The site on the ribosomal protein S18 acetylase RimI from Halomicrobium zhouii posed a mixed chemical problem. It consisted mostly of strands and their connecting loops, where arginines lay among acidic residues, valines, histidines and a tryptophan. A binder had to cover that surface while accommodating both kinds of charge.

Target sequence: MASDLHVREYQKSDAERILSVHEAAFRASGIEFVPEAAVDEELRDVTESYLDSGGTFLVGVVDGEIVATGGYRPRVDEVAEVGHLRVHPDHQRCGHATTLMDAIEGRAMDEGFAALALWTHEALVAAQALYEGRGYEERARTAHPATGDEMIHYRKNF

The starting design was an 88-residue minibinder that met the site mainly with its first helix, helped by its second helix and its N-terminal loop.

Starting sequence: MARKKKRKKKKSKKEQKIKQYMDDFLEFFITFLEKVEEMHSELEKFVEENPGNPEAIIKFAKKLLKWMKKNIKMLEKMLEKIEKALNQ

Backbone model:
């Protein structure tokens, strides 16, 4: 039996672990980094980027270690945007992304949002399959200005 | 918190489609503006780091302008989609 993921809210002491999970997941993805792109300024201050705007940021813990992250925040009208949804590569394929998405979707619905939206990289095929399997639909694509890689916009109406 | 108030009444399918297309446009536009701001910072840094290489700076700037043009075209297509939905 795989260890259960314990989902809880972000604490300021989590900042370095969250960055480490993000970096590890990105390195394992095979996506080429521009050096500045490997550092996400929003993850340096989750309070400013998510909490101050009325959003929520969650972490998933296994055996005392943060192995997953994901947040959402109001974006337009009644739509919230999911961001920084990551699972450490050593803990993937254990259902953790599903567990986090269940928590995110449930909380967003309880808070009165009508939809969730997100952007994901074209190379993250497993993530795309996860979103599509959960009822998200592709709405748009745009190329990253530095790399030319496509980012895909997904949305799920509740 | 306050978002758990009364849910809005269900709109017609046409109204729901237009609202969703408008949300799509706004999401894309806001994301585009954020990326433009990032690119401005990247261009300034690139110029500072390449003071003796105008050819590299021009190549970088042309790549950014091409990207902006492509995104503006996408925004135009999204507006056309809204216009068509309004006229159905």
């Amino acid at each position: 039996m795989a260890s259960d993921l314990h989902v809880r809210e972000y604490q300021k002491s989590d900042a370095e672990r969250i960055l480490s999970v993000h970096e590890a997941a990105f390195r394992a993805s095979g996506i080429e980094f521009v050096p500045e792109a490997a550092v996400d300024e929003e993850l340096r201050d989750v309070t400013e980027s998510y909490l101050d705007s009325g959003g929520t940021f969650l972490v998933g813990v296994v055996d005392g270690e943060i192995v997953a992250t994901g947040g959402y925040r109001p974006r337009v009208d009644e739509v919230a945007e999911v961001g920084h949804l990551r699972v450490h590569p050593d803990h993937q394929r254990c259902g953790h992304a599903t567990t986090l998405m269940d928590a995110i979707e449930g909380r967003a619905m309880d808070e009165g949002f009508a939809a969730l939206a997100l952007w994901t990289h074209e190379a993250l095929v497993a993530a795309q399959a996860l979103y599509e399997g959960r009822g998200y639909e592709e709405r748009a694509r745009t190329a990253h200005p530095a790399t030319g890689d496509e980012m895909i916009h997904y949305r799920k109406n509740f | 918190m306050a978002r758990k108030k009364k849910r809005k009444k269900k709109k017609s399918k046409k109204e729901q489609k237009i609202k969703q297309y408008m949300d799509d446009f706004l999401e894309f536009f806001i994301t585009f503006l954020e990326k433009v701001e990032e690119m401005h910072s990247e261009l300034e840094k690139f110029v500072e780091e390449n003071p003796g290489n105008p050819e590299a700076i021009i190549k970088f700037a042309k790549k950014l302008l091409k990207w902006m043009k492509k995104n503006i075209k996408m925004l135009e297509k999204m507006l056309e989609k809204i216009e068509k939905a309004l006229n159905q």

All structures, contacts and effects on binding described here were computed predictions, and none was measured. Each variant was made from the current lead, initially the starting design, and compared with it. Mutations always refer to the binder.

K4R changed a lysine in the binder's N-terminal loop that had no consistent contact with the target. Versus the current lead, the variant was predicted to be about as good a binder, and it was not kept. Arg4 only grazed the target's Glu111, while the binder's Arg3 lost its contact with that residue. Exchanging one positive side chain for another at this margin apparently added little.

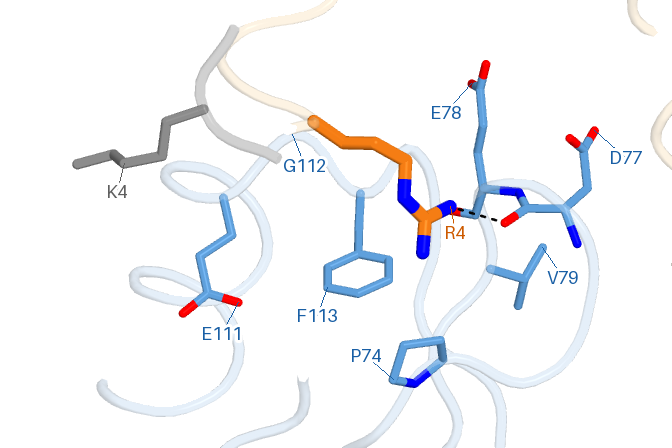
K4R near the target's Glu111, Gly112 and Phe113, with the old binder laid onto the new pose, the old side chain in gray, the new one in orange and target residues in blue. These views use one predicted model apiece and draw its polar contacts as dashes; a bond that most other predictions lack is treated as absent in the text.

D24N replaced a first-helix aspartate that lay against the target's Arg139 and formed a salt bridge with it. According to the structural model, the mutation greatly decreased binding, and it was dropped. The variant could not be placed reliably on the target, so no new contacts could be assigned. Asparagine is nearly the same size as aspartate but neutral, which suggested that the negative charge was what mattered.

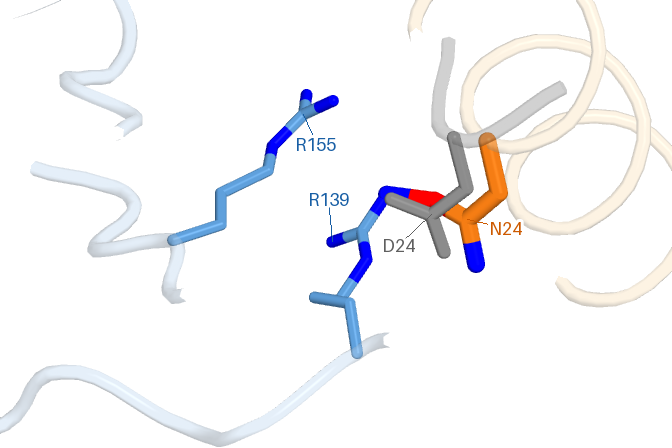
D24N with the target's Arg139 and Arg155.

I30L altered a first-helix isoleucine that rested against the target's Arg75. The prediction was that this variant may well bind more tightly, and it became the current lead. Leu30 touched the same arginine, and the binder's Arg3 lost contact with the target's Glu111, so the contacts did not explain the gain. Leucine generally suits a helix better than β-branched isoleucine, which may have helped.

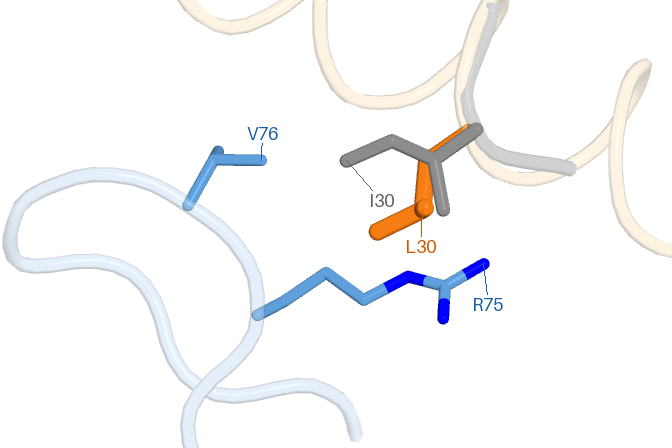
I30L beside the target's Arg75 and Val76.

Q20D and E38D were made together in the first helix. Gln20 had touched the target's Arg139 and hydrogen-bonded to its Asn157, while Glu38 had lain against the target's Pro35. For the pair, predicted binding was roughly steady, and neither mutation was kept. Asp20 retained the hydrogen bond and formed a salt bridge with Arg155, whereas the shorter Asp38 made no lasting contact. A gain and a loss may have cancelled, but this variant could not separate them.

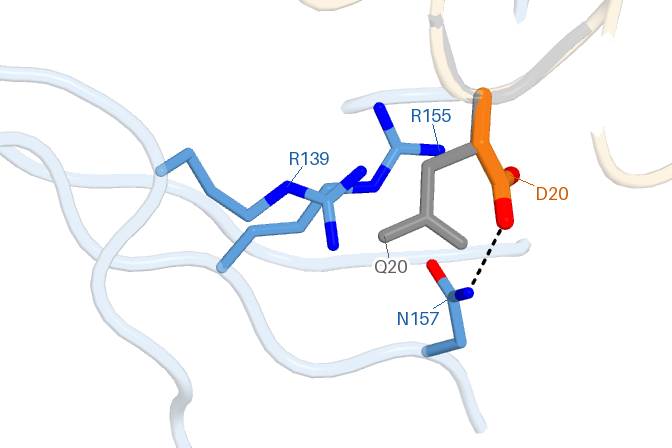
Q20D among the target's Arg139, Arg155 and Asn157.

Q20M put a nonpolar side chain in place of the same glutamine, the partner of Arg139 and Asn157. The computed verdict was affinity-neutral, and the lead stayed as it was. Met20 lay along Arg139 and Arg155 without the hydrogen bond. The binder's Glu27 also gained a salt bridge to Arg155 and lost contact with the target's Arg75. Nonpolar contact with the arginine stems plausibly made up for the missing bond.

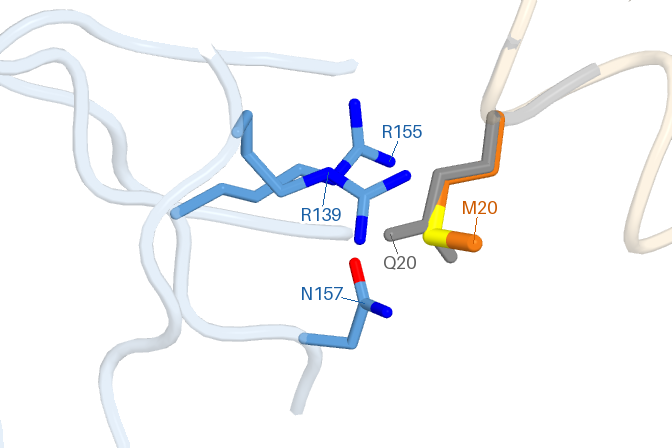
Q20M with the target's Arg139, Arg155 and Asn157.

E34R reversed the charge of a first-helix glutamate that formed a salt bridge with the target's Arg75. Predicted engagement of the target waned sharply, and the mutation was discarded. The model found no dependable binding arrangement for this variant. The likely cause was that an attractive pair had become two positive charges facing each other.

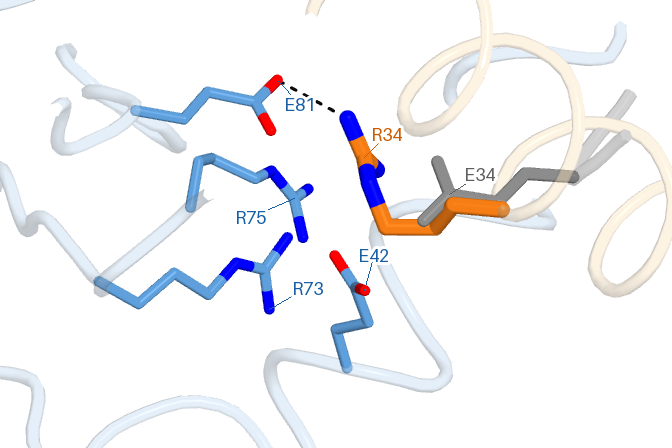
E34R near the target's Arg73, Arg75 and Glu81.

K35W replaced a first-helix lysine whose only contact was the target's Pro145. Versus the current lead, the variant was predicted to be a much stronger binder, and it was carried forward. Trp35 still touched Pro145 and also reached the target's Trp119, Thr142, His144 and Met151. Elsewhere, the binder's Glu27 traded contact with Arg75 for a salt bridge to Arg155, and its Trp67 no longer rested against the target's Ala143. The broad, rigid indole probably covered a patch of rings and nonpolar groups that a slender, charged lysine had left mostly unused.

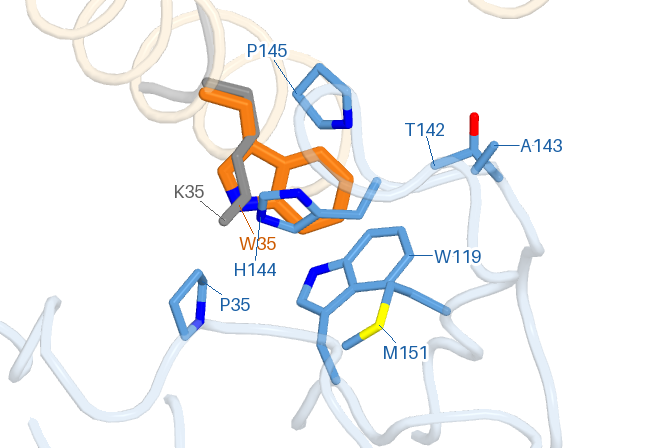
K35W against the target's Trp119, Thr142, His144, Pro145 and Met151.

W35Y exchanged that tryptophan, with its contacts from Trp119 across to Met151, for another aromatic residue. According to the model, this decreased binding, so Trp35 stayed. Tyr35 touched only His144 and Pro145, and the binder's Met39 lost contact with the target's Ala146. A single ring seemed too small to span the patch.

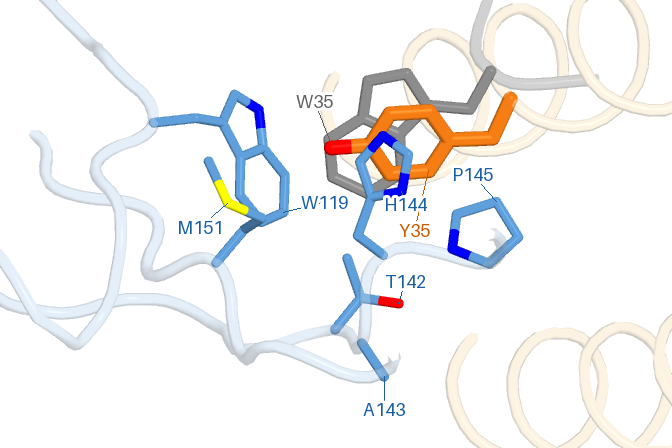
W35Y with the target's Trp119, His144, Pro145 and Met151.

L26R changed a first-helix leucine that sat against the target's Val76. Taken alone, the variant was expected to bind about as tightly as the current lead, and it was not adopted. Arg26 kept the valine contact and formed a salt bridge with the target's Asp77, but the binder's Lys19 lost its own bridge to that aspartate. One ion pair appeared simply to have replaced another.

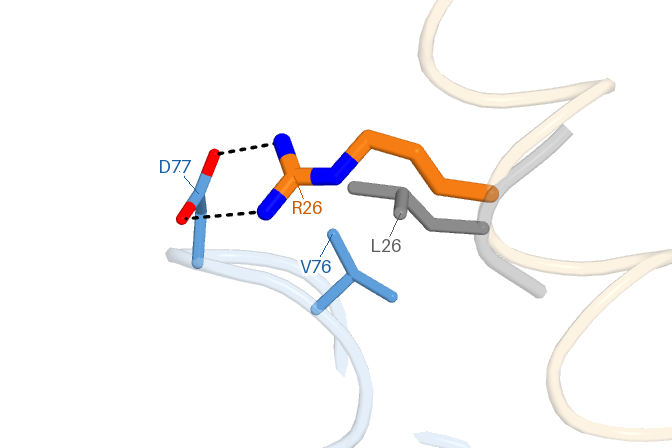
L26R beside the target's Val76 and Asp77.

M74F replaced a second-helix methionine that only brushed the target's Arg141 and Thr142. For this mutation, predicted binding was lower, and the methionine was retained. Phe74 settled against the target's Ala140, a new contact that did not account for the decline. A stiff, bulky ring may have fitted this edge of the interface less easily than a flexible chain.

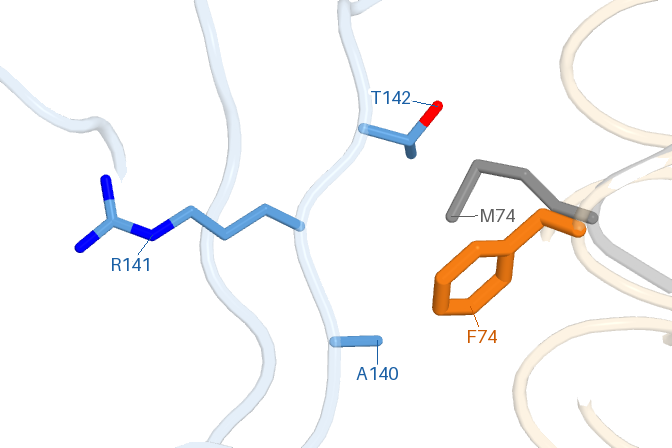
M74F next to the target's Ala140, Arg141 and Thr142.

Q16M and Q20D were combined in the first helix. Gln16 had no regular target contact, while Gln20, in this lead, touched Arg139 and Arg155 and hydrogen-bonded to Asn157. The pair was computed to be affinity-enhancing, and both mutations entered the current lead. Met16 also stayed clear of the target. Asp20 formed salt bridges with both arginines, added a hydrogen bond to Arg155 involving the backbone, and kept the bond to Asn157. Those contacts made the aspartate the likelier contributor, although this variant alone could not establish it.

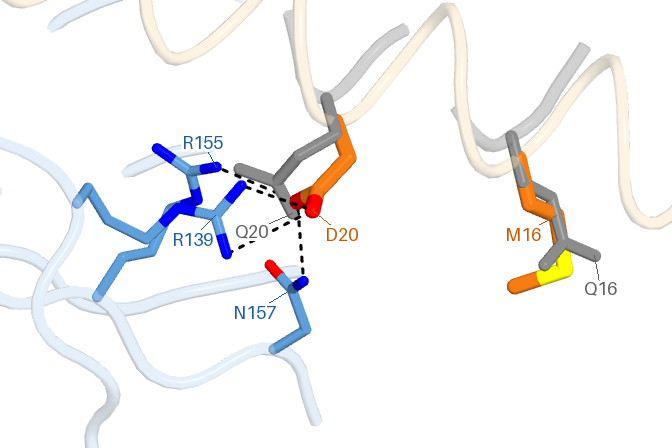
Q20D, made with Q16M, and the target's Arg139, Arg155 and Asn157.

W35Y was then tried in this new background, where Trp35 still touched the target's Trp119, Thr142, His144, Pro145 and Met151. Modelled engagement of the target waned, and tryptophan was kept. Tyr35 once more reached only His144 and Pro145. The same result in two backgrounds supported the inference that the extent of the ring system mattered, beyond its being aromatic.

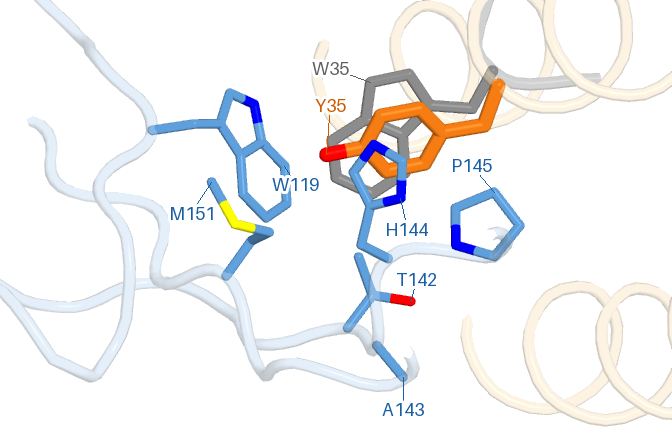
W35Y in the Met16 and Asp20 background, with the target's Trp119, His144, Pro145 and Met151.

M74Q placed a polar residue of similar length where the second-helix methionine skimmed Arg141 and Thr142. Versus the current lead, it was predicted to be an equally good binder, and it was not carried forward. Gln74 made no persistent target contact. The methionine's light touch therefore seemed dispensable, and the earlier phenylalanine result more likely reflected the added ring than the missing methionine.

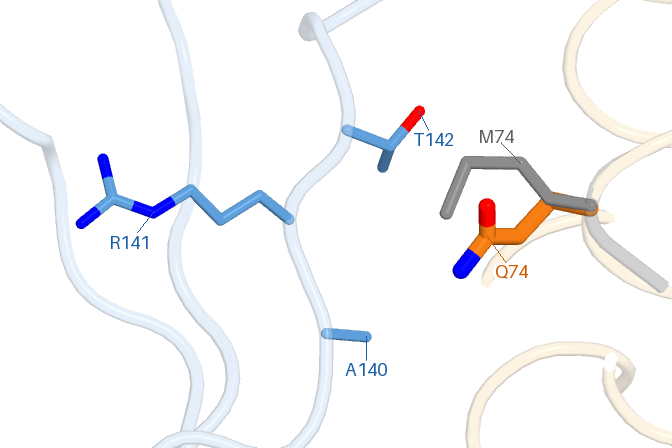
M74Q near the target's Ala140, Arg141 and Thr142.

D20Q restored the original glutamine while leaving Met16 in place, removing the aspartate that bridged Arg139 and Arg155 and bonded to Asn157. According to the structural model, this decreased binding, so Asp20 remained. Gln20 touched Arg139 and kept the Asn157 hydrogen bond, but the salt bridges and the backbone bond were gone. The binder's Asp23 also lost contact with the target's Val79. This comparison isolated position 20 and suggested that its negative charge helped in this lead. The earlier neutral result for Q20D could have reflected either the accompanying E38D or the different background.

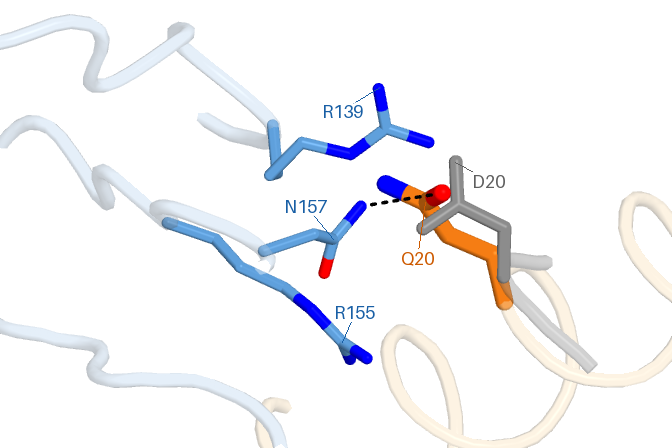
D20Q with the target's Arg139, Arg155 and Asn157.

L30R and W67S changed both helices at once. Leu30 had rested against the target's Arg75, while Trp67 had touched its Pro145 and hydrogen-bonded to the backbone of its Ala143. The double variant was predicted to bind far less tightly, and it was set aside. Arg30 hydrogen-bonded to the backbone of Arg75 but brought a like charge close to that residue. Ser67 kept the proline contact and lost the bond to Ala143.

The changes spread further. The binder's Asp23 gained a salt bridge to Arg155, and its Trp35 and Glu38 gained hydrogen bonds to His144. Meanwhile, its Asp20 lost the backbone bond to Arg155, Phe28 left Ala140, and Thr31 lost a hydrogen bond to Arg75. Charge repulsion and removal of the indole were both plausible causes, and neither was tested alone.

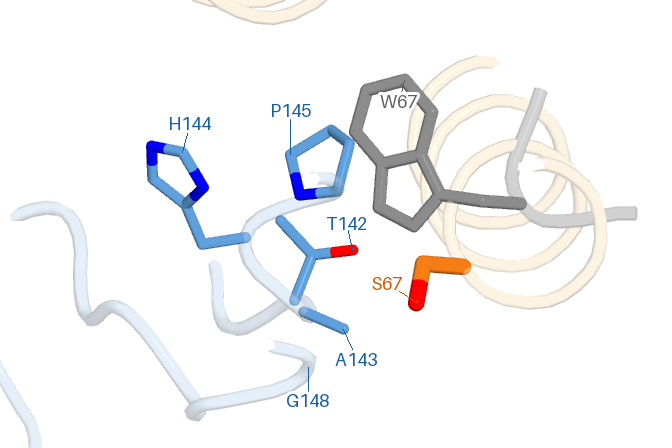
W67S, made with L30R, beside the target's Thr142, Ala143, His144 and Pro145.

D24W put a large aromatic residue in place of the first-helix aspartate, which by now formed salt bridges with both Arg139 and Arg155. For this mutation, computed binding was much lower, and Asp24 was kept. Trp24 touched the target's Arg139, Ala140 and His153, and the binder's Met74 came to rest on Thr142. However, both of the aspartate's salt bridges disappeared, Asp20 lost its backbone bond to Arg155, and Glu27 no longer lay against His153. Together with D24N, this pointed to a need for negative charge that neither similar shape nor extra surface could meet.

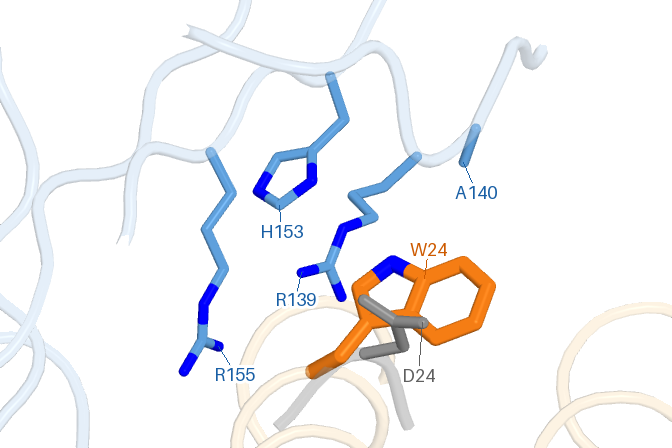
D24W among the target's Arg139, Ala140, His153 and Arg155.

N71Q lengthened a second-helix asparagine that hydrogen-bonded to the target's Thr142. The mutation was predicted to be affinity-neutral, and the lead was unchanged. Gln71 made the same hydrogen bond, so the position apparently had room for either amide.

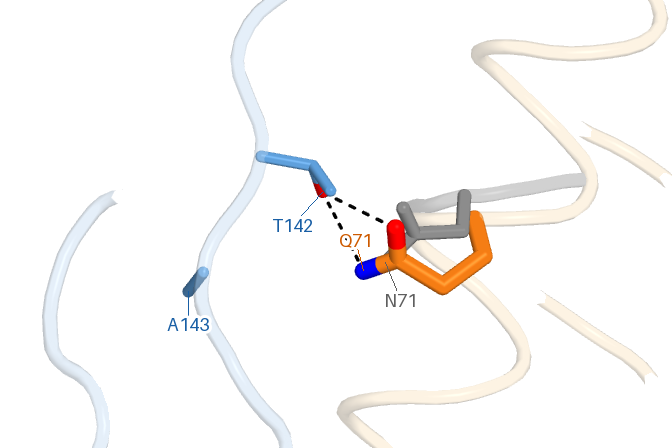
N71Q beside the target's Thr142 and Ala143.

The best design overall carried Q16M, Q20D, I30L and K35W. It was predicted to bind far better than the starting design, and its interface was modelled with confidence.

Final sequence: MARKKKRKKKKSKKEMKIKDYMDDFLEFFLTFLEWVEEMHSELEKFVEENPGNPEAIIKFAKKLLKWMKKNIKMLEKMLEKIEKALNQ

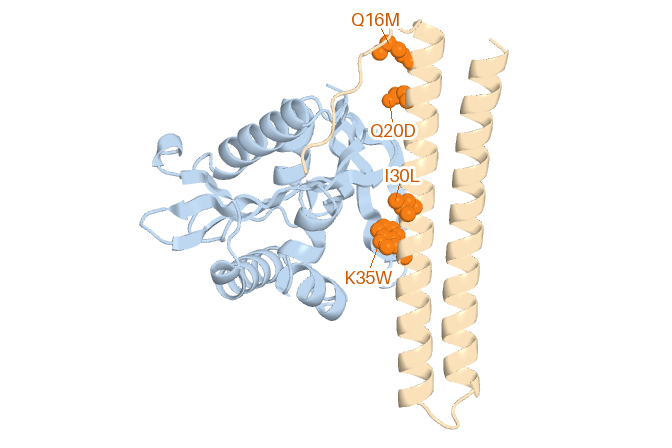
The whole final complex, with the target in pale blue, the binder in pale orange and the side chains that differ from the start as orange spheres.

The predictions favored a first helix that offered acidic side chains to the target's arginines and a large aromatic ring to the neighboring nonpolar patch. Binder Asp24 and Asp20 faced Arg139 and Arg155, and Glu34 faced Arg75. Position 35 favored tryptophan, which spanned Trp119, Thr142, His144, Pro145 and Met151, and position 30 favored leucine over isoleucine beside Arg75. The binder's Glu27, Phe28 and Thr31 also sat in the modelled interface but were never mutated. Trp67 was changed only as part of a pair, and Met16 had no demonstrated role of its own.

The predictions argued most strongly against removing the charge at position 24 or reversing it at 34, and against combining Arg30 with Ser67. They also disfavored tyrosine at 35, phenylalanine at 74 and a return to glutamine at 20. Arginine at 4 or 26 and glutamine at 71 or 74 were tolerated without predicted benefit. Extra contacts were thus not enough in themselves: the model favored keeping the acidic partners of the target's arginines intact and adding bulk where the patch between Trp119 and Pro145 could receive it.